# Designing a minibinder against a Rhodobacterales glycosyl transferase

A binder at this site on a family 2 glycosyl transferase from Rhodobacterales faced a polar surface of loops and strands, rich in arginine and lysine but interspersed with acidic and aromatic side chains. Burying such groups costs hydration, which new contacts must repay. All structures and binding outcomes here were computed, not measured.

Target sequence: MRIAAITMVYRDYWALAQWYRHYAAQLGAANLYIVSHGSDPKISELCPGSSVITIPRESFDGFDRERSEMLNAFQLALLKVYDWVLRTDADELICWDPQRYDGLADVFAQNAEFPVLTALGMDLVAMSPSTVGEPFQDVRDAGFSGHYSKAFALRIPAGLNLHGVKVAPRNLQRFPFHMPKGLFLVHLKYANREALFDANTVRHQVATSKGIGLPGTAWKEAYAETENFFETFENKELLPWDDAEEQAHAFFSDKPSRIERYSVIKTRVRKWPYRTVLPNWFATL

Starting binder sequence: MTPREKEIQAQIDALKAILNVIGDAHWNTEHNSPFPESDAGTDRTEALQDAADVVNAPVDALRALLE

In silico complex, binder last:
């Protein structure tokens, strides 16, 4: 079984290092494809033995659709020579329950009858300001999220949009939606407070040096929203992992959204009112 | 197509125009809102999903009449 992993990245060095280590161990470094949004030699340094492809950097505003369509074209090309293409953001790790799967290749082997896989998404959260260290070993507070319950892997020539799979319109109502039990997408944005605050600090310094509200106004709101995220998370009711996993899977795998406007099948977005603590086996992956 | 079937299809098309408005609002919440994953963004996306379900029900019923 030939499996490629692709991502696109701009400056998220800590997240990219986590992504590279995780997928290189599972798939081999030669099967990783990192699209660098702009020239940045540190991206290549973080991904030894992998393909780093530089594309021109433009404003993030107004071009997100074009970048997503570039990745859609690239995954179609890779599917000519790979059996599966795995696609995540650079701060997203596909994890599995080791009682169900021996690794990523086994996930795809056991689910080979499905054209696209969707993972049950969660935020990994450094809930205390003093929480420092590696994902899963030192950071284990989490909250399930429909926003991060994404289509992430394809074995057919299809595109992604709105975190779901884009299908031919005639197939929209009958195309399978599959969220395997014991398969997770772990979102790392909130797992390293230093990296997150460093990113916010740089944006604040740029706004302050220019004396303008743009883009400083937007990221000042992002900085305040970041603090609100941690406060809201800390106040969520704790649900033990076994109950949280079972209930979240049932909650997010039921009745996906089938959006005619974009011909997309995706996980429904719904509020999840709990936090949980990841079991120790996440650190063994 | 019979005159009855043309009228049914016209009703389907009118309902689909509403679904397109809902779909565009959903897309804009995910891509053009600053915090789509916030409580407010989640509430908005939930409401749009529920609205789409309400409109899809008569679309499905009308499509069944054309078969």
């Amino acid at each position: 079984m030939r499996i490629a992993a692709i991502t696109m990245v701009y400056r998220d060095y800590w997240a990219l290092a986590q992504w590279y280590r995780h997928y290189a161990a599972q798939l081999g470094a030669a099967n990783l494809y990192i699209v660098s949004h702009g020239s940045d030699p540190k991206i290549s340094e973080l991904c030894p033995g992998s393909s780093v492809i530089t594309i021109p950097r433009e404003s993030f505003d107004g071009f997100d659709r074009e970048r997503s369509e570039m990745l859609n074209a690239f995954q179609l090309a890779l599917l000519k020579v790979y059996d599966w293409v795995l696609r995540t953001d650079a701060d997203e790790l596909i994890c599995w329950d080791p009682q169900r799967y021996d690794g990523l290749a086994d996930v795809f082997a056991q689910n080979a009858e499905f054209p696209v896989l969707t993972a049950l998404g969660m935020d990994l959260v450094a809930m205390s300001p003093s929480t420092v260290g590696e994902p899963f070993q030192d950071v284990r507070d989490a909250g399930f999220s429909g926003h991060y319950s994404k289509a992430f892997a394809l074995r057919i020539p299809a595109g992604l949009n709105l975190h779901g799979v884009k299908v031919a319109p005639r197939n929209l109502q009958r195309f399978p939606f599959h969220m395997p039990k014991g398969l997770f997408l772990v979102h790392l944005k909130y797992a390293n407070r230093e990296a997150l605050f460093d990113a916010n600090t740089v944006r604040h310094q740029v706004a302050t040096s220019k004396g303008i509200g743009l883009p400083g106004t937007a990221w000042k709101e992002a900085y305040a929203e970041t603090e609100n995220f941690f406060e809201t998370f800390e106040n969520k009711e704790l649900l033990p992992w076994d109950d949280a996993e079972e209930q979240a899977h049932a909650f997010f795998s039921d009745k996906p959204s089938r959006i005619e406007r974009y011909s997309v099948i995706k996980t429904r977005v719904r509020k999840w009112p709990y936090r949980t603590v990841l079991p120790n086996w996440f650190a063994t992956l | 197509m019979t005159p009855r079937e043309k009228e049914i299809q016209a009703q389907i098309d009118a309902l689909k125009a509403i679904l397109n408005v809902i779909g565009d609002a959903h897309w804009n919440t995910e891509h053009n809102s600053p915090f789509p994953e916030s409580d407010a963004g989640t509430d908005r996306t939930e409401a749009l999903q529920d609205a789409a379900d309400v409109v899809n029900a008569p679309v499905d019923a009308l499509r069944a009449l054309l078969e």

The 67-residue binder presented two helices and a connecting loop. Each design was compared with the parent, the best design up to that point. Changed residues belong to the binder, and their contact partners to the target.

## 1. Positions 16, 37, 43 and 53

This design combined Lys16 to Tyr, Glu37 to Gln, Asp43 to Lys and Asp53 to Gly. Lys16 had grazed target Glu260, while the acids had paired with Lys189, Lys271 and Arg268, respectively. The predicted consequence for complex formation was a large loss. No reliable pose emerged, perhaps because the binder no longer complemented these positive charges.

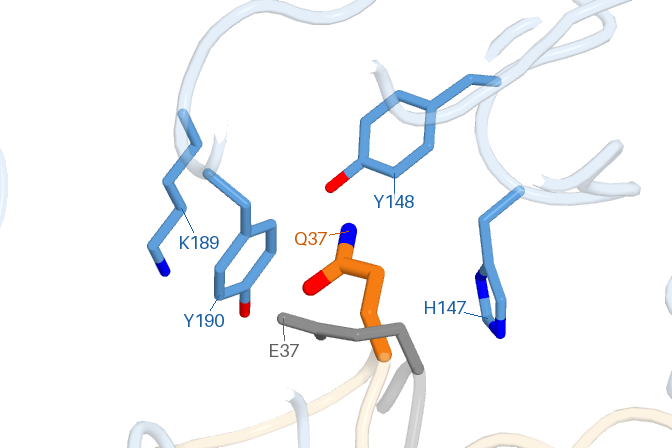
Glu37 to Gln beside target His147, Tyr148, Lys189 and Tyr190, with the old side chain gray, the new orange and target residues blue. Throughout, dashed lines are the polar contacts of just the one model drawn; the description keeps to bonds found in a majority of the models.

## 2. Positions 39, 42, 43 and 53

Helix 2 received Asp39 to Trp, Thr42 to Asp, Asp43 to Tyr and Asp53 to Trp. The first three had contacted target Lys271, and Asp53 Arg268. The complex was predicted to form far less readily. Its geometry was uncertain, but bulky aromatics plausibly suited this charged surface poorly.

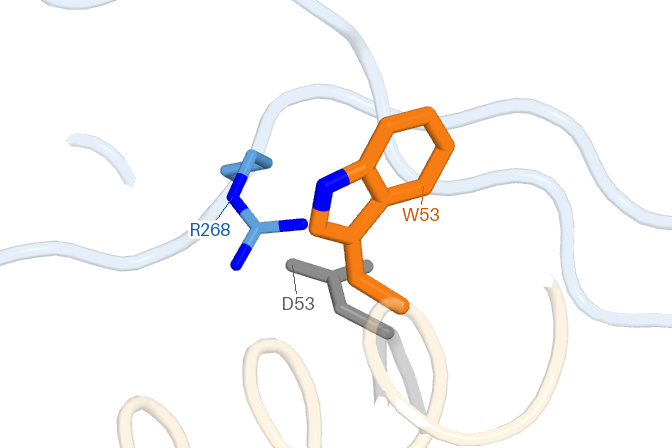
Asp53 to Trp, overlaid on the parent's pose, near target Arg268.

## 3. Positions 43, 50 and 63

Asp43 to Gly, Asp50 to Tyr and Arg63 to Gln replaced the partners of target Lys271, Arg268 and Glu260. The variant was dropped as a weaker predicted binder. Gly43 only brushed Lys271 and the other two lost steady contact, a combined loss that probably explained the decline.

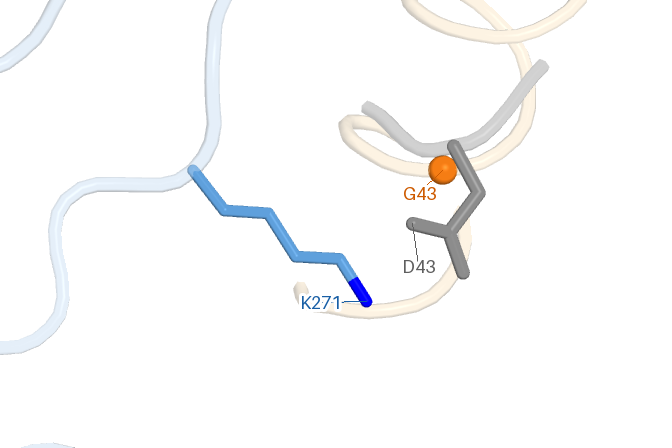
Asp43 to Gly near target Lys271.

## 4. Positions 16, 37, 43 and 63

The changes were Lys16 to Arg, Glu37 to Asp, Asp43 to Ser and Arg63 to Glu, at positions facing target Glu260, Lys189, Lys271 and again Glu260. Predicted complex formation showed no real difference, so the parent stayed. Asp37 hydrogen-bonded to Tyr148 and Ser43 to Lys271. Arg16 took over the Glu260 salt bridge and binder Asp39 paired with Lys271, apparently offsetting the losses.

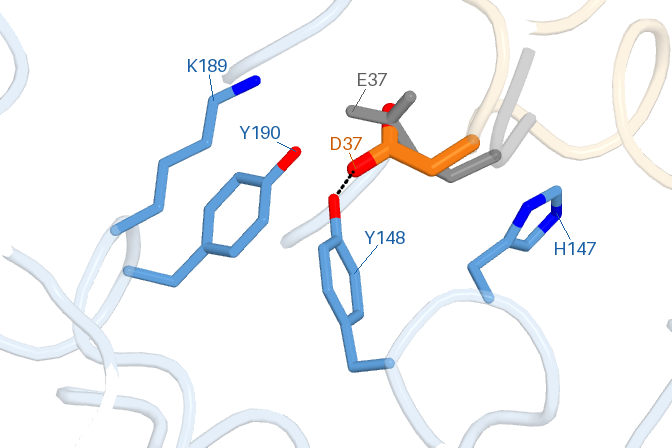
Glu37 to Asp among target His147, Tyr148, Lys189 and Tyr190.

## 5. Positions 16, 26, 46 and 63

Lys16 to Gln and Arg63 to His, both near target Glu260, accompanied His26 to Arg and Glu46 to His. His26 had skimmed Lys266, and Glu46 had bonded to the Lys271 backbone. The modelled complex formed much less readily. No dependable pose resulted, although repulsion between Arg26 and Lys266 was one possible cause.

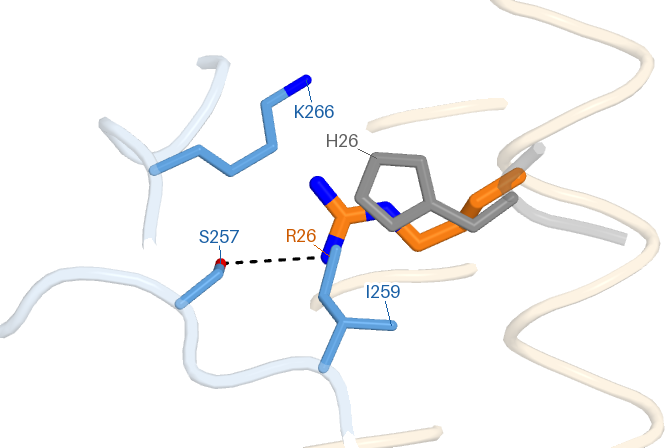
His26 to Arg near target Ser257, Ile259 and Lys266.

## 6. Positions 16, 35 and 39

Lys16 to Leu, Phe35 to Asn and Asp39 to Asn altered contacts with target Glu260, Ala222 and Glu225, and Lys271, respectively. The variant offered neither gain nor loss in predicted binding and was set aside. Leu16 rested against Glu260 and Asn35 hydrogen-bonded to Glu225, suggesting that position 35 did not require a ring.

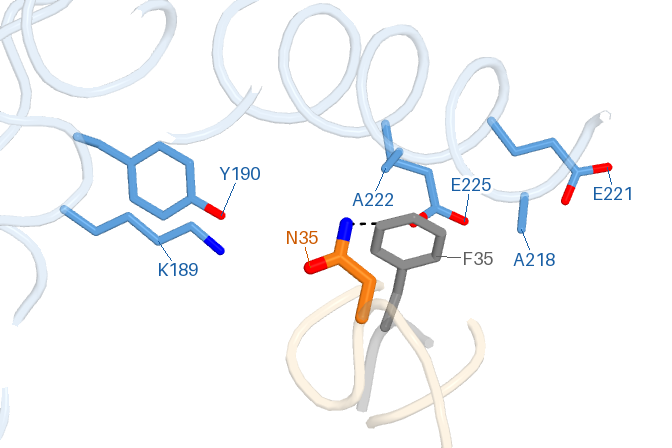
Phe35 to Asn near target Tyr190, Ala222 and Glu225.

## 7. Positions 26, 35, 37 and 56

This design joined His26 to Glu, Phe35 to Met, Glu37 to Asp and Asn56 to Arg. His26 had lain near target Lys266, Phe35 against Ala222 and Glu225, and Glu37 against His147 and Lys189; Asn56 had lacked a partner. The predicted consequence was a gain, and this became the parent.

Glu26 paired with Lys266, Arg56 paired with Glu260, and Met35 reached Tyr190. Asp37 retained Lys189 and bonded to Tyr148 and Tyr190, despite lying near target Asp123. Better charge matching probably helped, though no change was isolated.

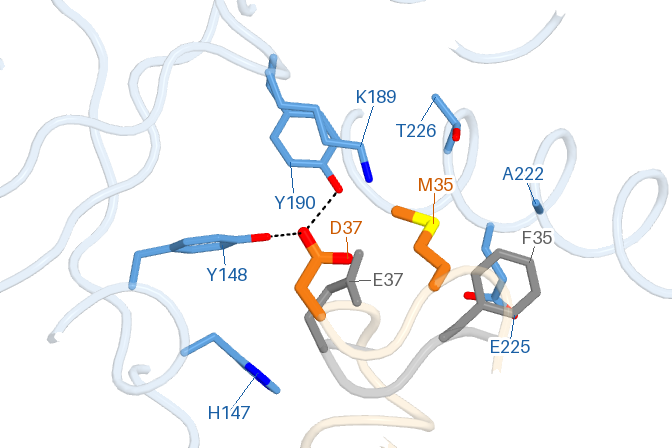
Glu37 to Asp and Phe35 to Met near target Tyr148, Lys189, Tyr190 and Glu225.

## 8. Positions 42, 49 and 59

Helix 2 received Thr42 to Val, Gln49 to Glu and Val59 to Arg. Thr42 had bonded to target His147, Gln49 had lain along Arg268 and Val269, and Val59 had been unengaged. The complex was predicted to form more readily, and all three were carried forward.

Glu49 kept its hydrogen bond to the Val269 backbone while adding salt bridges to Lys266 and Arg268, and Arg59 paired with Glu260. Together these may have outweighed the His147 bond that Val42 could not make.

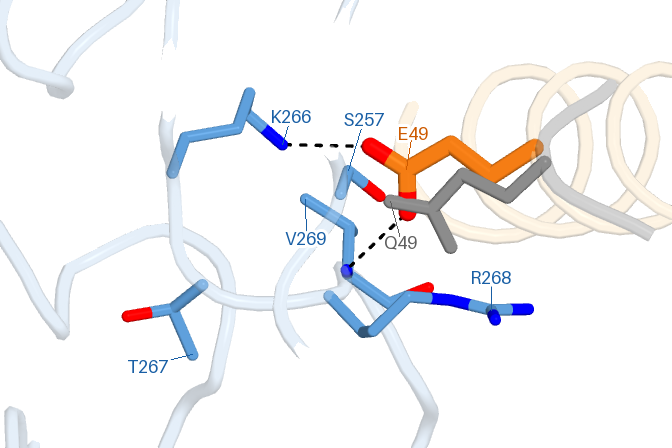
Gln49 to Glu beside target Lys266, Arg268 and Val269.

## 9. Positions 24, 39, 46 and 56

Asp24 to Gln, Asp39 to Ser and Arg56 to Tyr replaced salt-bridge partners of target Arg261, Lys271 and Glu260, while Glu46 to Leu altered packing against Val269 and Arg270. The variant was dropped, with far weaker predicted binding. It could not be placed reliably, possibly because so much charge pairing vanished at once.

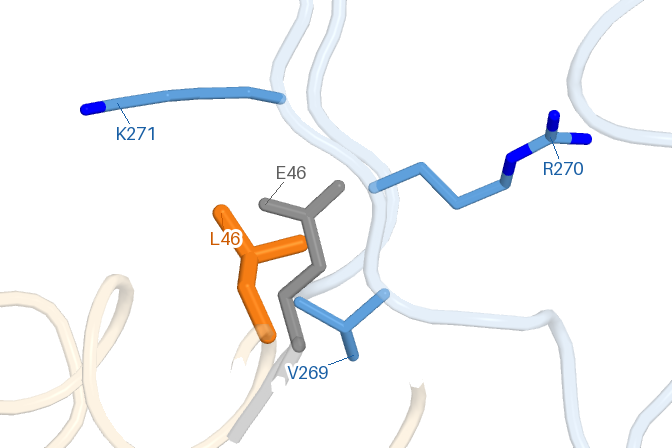
Glu46 to Leu beside target Val269, Arg270 and Lys271.

## 10. Positions 19, 30, 37 and 49

The changes were Leu19 to Asp, Glu30 to Asp, Asp37 to Arg and Glu49 to Asp. These positions had faced target Glu260, His163, Lys189 and the Lys266/Arg268 pair, respectively. The predicted consequence was a large loss. Arg37 forfeited Lys189 and both tyrosines and approached target Lys150, while the shorter Asp49 lost Arg268. Charge reversal and reduced reach probably both contributed.

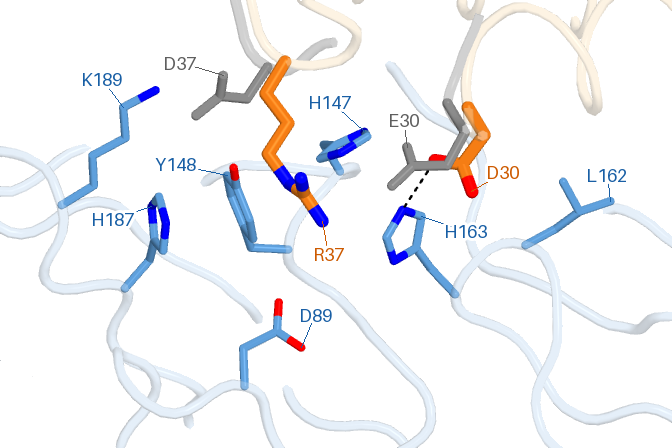
Asp37 to Arg and Glu30 to Asp near target His147, His163 and Lys189.

## 11. Positions 23, 43 and 64

Gly23 to Ala, Asp43 to Ser and Ala64 to Arg were combined. Gly23 had scarcely reached target Arg261 and Tyr262, Asp43 had paired with Lys271, and Ala64 had touched nothing steadily. The modelled complex formed more readily, making this the parent.

Ala23 nestled against Arg261 and Tyr262, Ser43 hydrogen-bonded to Lys271, and Arg64 remained unengaged. The new methyl group may have filled a gap and steadied helix 1, but it was not tested alone.

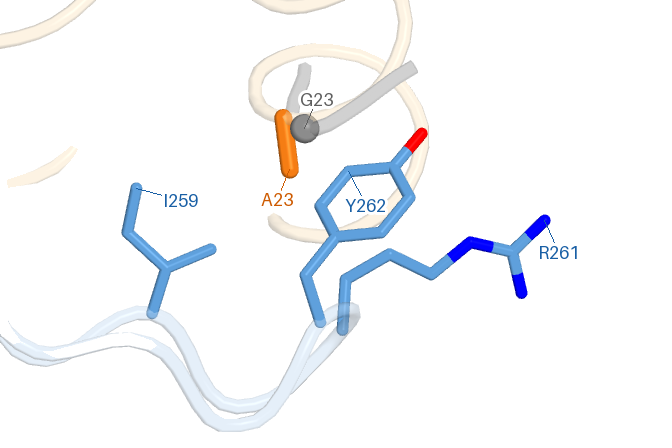
Gly23 to Ala beside target Ile259, Arg261 and Tyr262.

## 12. Positions 46, 49 and 53

Glu46 to Lys, Glu49 to Asp and Asp53 to Glu affected a bond to the target Lys271 backbone and, for the latter two, salt bridges to Arg268. The variant was predicted to bind worse and was dropped. All these interactions disappeared, suggesting that acid length mattered as well as charge.

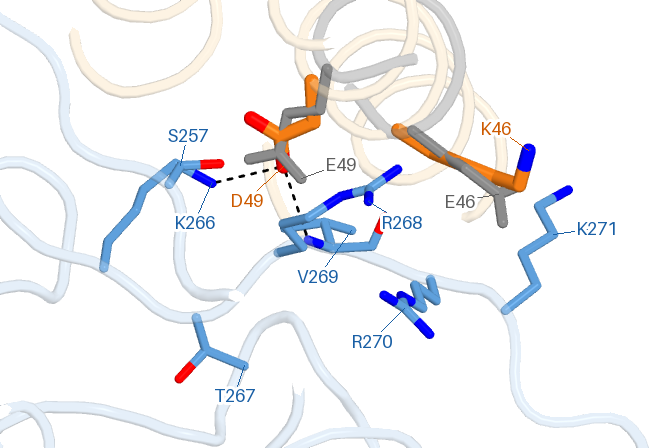
Glu49 to Asp and Glu46 to Lys along target Lys266 to Lys271.

## 13. Positions 23, 30, 46 and 53

This design carried Ala23 to Pro, Glu30 to Tyr, Glu46 to Asp and Asp53 to Glu. The old residues had engaged target Tyr262, His147 and His163, Arg270, and Arg268, respectively. Predicted complex formation suffered a large loss. No trustworthy pose was found; proline may have distorted helix 1.

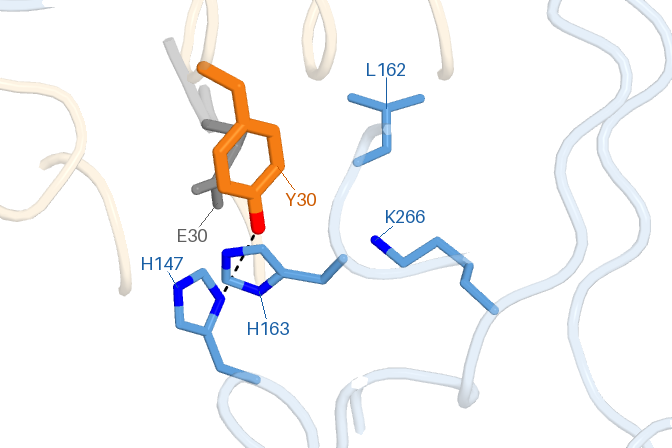
Glu30 to Tyr near target His147, Leu162 and His163.

## 14. Positions 37, 43, 46 and 53

Asp37 to Ser, Ser43 to Asp, Glu46 to Pro and Asp53 to Glu altered contacts with target Lys189, the Lys271 side chain, its backbone, and Arg268. The complex was expected to form far less readily. The binder shifted, Ser37 disengaged and Glu53 made no salt bridge. Losing the loop's anchor and placing proline in helix 2 were plausible causes.

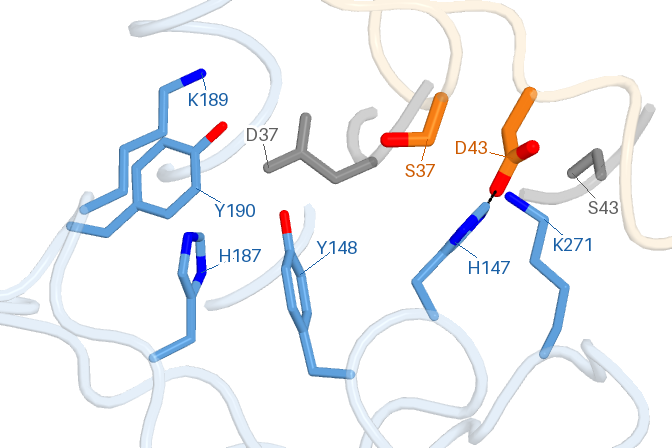
Asp37 to Ser and Ser43 to Asp near target Tyr148, Lys189, Tyr190 and Lys271.

## 15. Positions 23, 24, 46 and 50

Ala23 to Met and Asp24 to Pro, both facing target Arg261 and Tyr262, accompanied Glu46 to Gln and Asp50 to Glu, facing Arg270 and Arg268. The variant was dropped for much weaker predicted binding. Met23 reached Ile259 and Gln46 preserved its contacts, so the salt bridges lost at 24 and 50, or proline's strain, seemed likelier explanations.

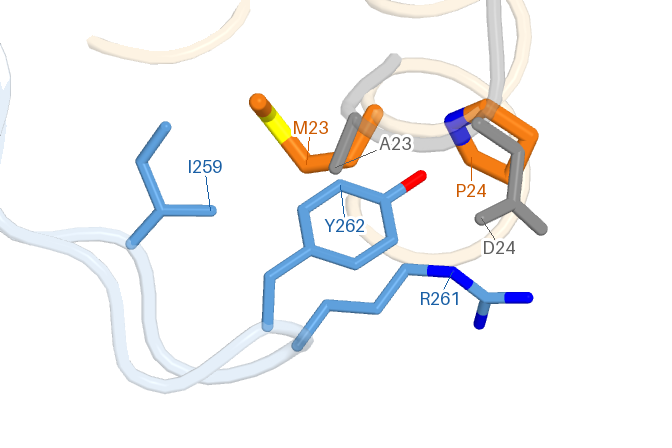
Ala23 to Met and Asp24 to Pro beside target Ile259, Arg261 and Tyr262.

## 16. Positions 23, 49, 56 and 63

The changes were Ala23 to Leu, Glu49 to Met, Arg56 to Asp and Arg63 to Gln. Their predecessors had touched target Tyr262, Val269, Arg258 (faintly) and Glu260, respectively. The predicted consequence was a large loss. Met49 lost its salt bridges and the Val269 bond, while Asp56 and Gln63 found no partner. Leu23's bulk may also have pushed binder Glu30 off Leu162 and His163.

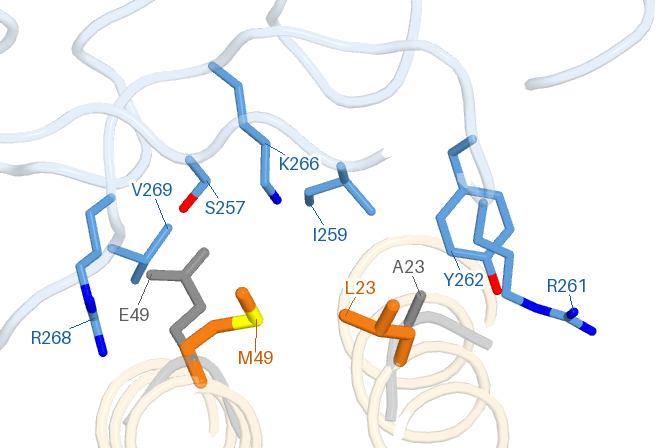
Glu49 to Met and Ala23 to Leu near target Tyr262, Arg268 and Val269.

## 17. Positions 27, 31, 39 and 49

This design combined Trp27 to Tyr, His31 to Tyr, Asp39 to Glu and Glu49 to Gln. Trp27 had lain against target Arg65, Leu162 and Tyr262, His31 had brushed Asn161, and the acids had paired with Lys271 and with Lys266 and Arg268. The complex was predicted to form about as readily, so the parent stayed.

Tyr27 and Glu39 preserved their contacts, and Gln49 kept the Val269 bond. Tyr31's new bonds to Asn161 and the Leu162 backbone may have offset the lost salt bridges.

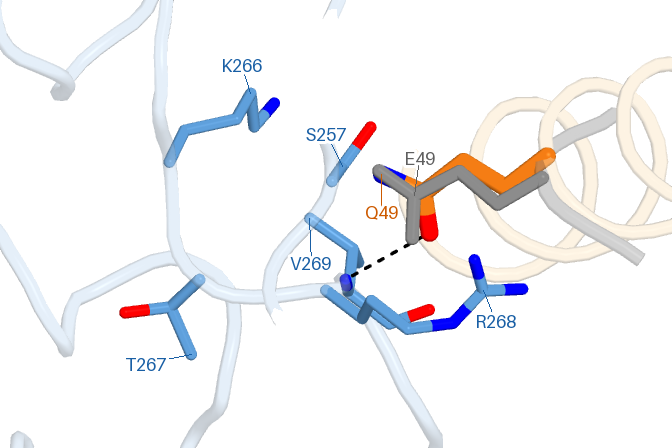
Glu49 to Gln beside target Lys266, Arg268 and Val269.

## What the target favored

Design 11, which included the changes from designs 7 and 8, was the best overall, with a confidently modelled interface and far better predicted binding than the start.

Final binder sequence: MTPREKEIQAQIDALKAILNVIADAEWNTEHNSPMPDSDAGVSRTEALEDAADVVRAPRDALRRLLE

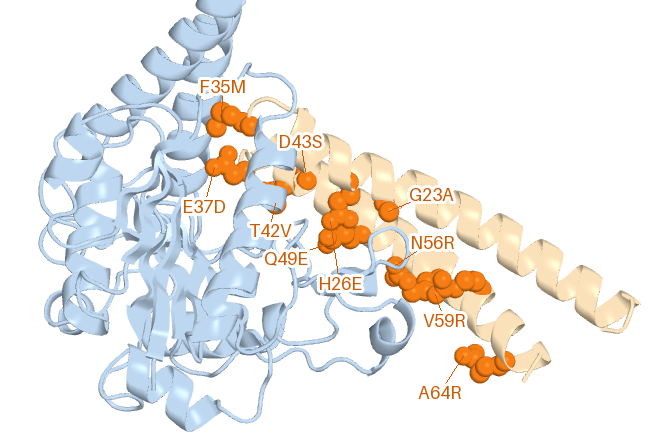
The final complex, with the target pale blue, the binder pale orange and side chains differing from the start as orange spheres.

Because changes came in groups, individual preferences remained inferences. On helix 1, the predictions favored a small Ala23 against target Arg261 and Tyr262, an aromatic at 27, and acids at 24, 26 and 30 for Arg261, Lys266 and the His147/His163 pair. In the loop, they favored Asp37 among target Tyr148, Lys189 and Tyr190, while position 35 was more permissive.

On helix 2, they favored an acid at 39 and Ser43 for target Lys271, Glu46 and either Glu or Gln at 49 for backbone hydrogen bonds, Asp50 and Asp53 for Arg268, and arginines at 59 and 63 for Glu260. The patterns to avoid, by these predictions, were helical prolines, bulk at 23, positive charge facing the basic patches, and altered acid lengths around Arg268.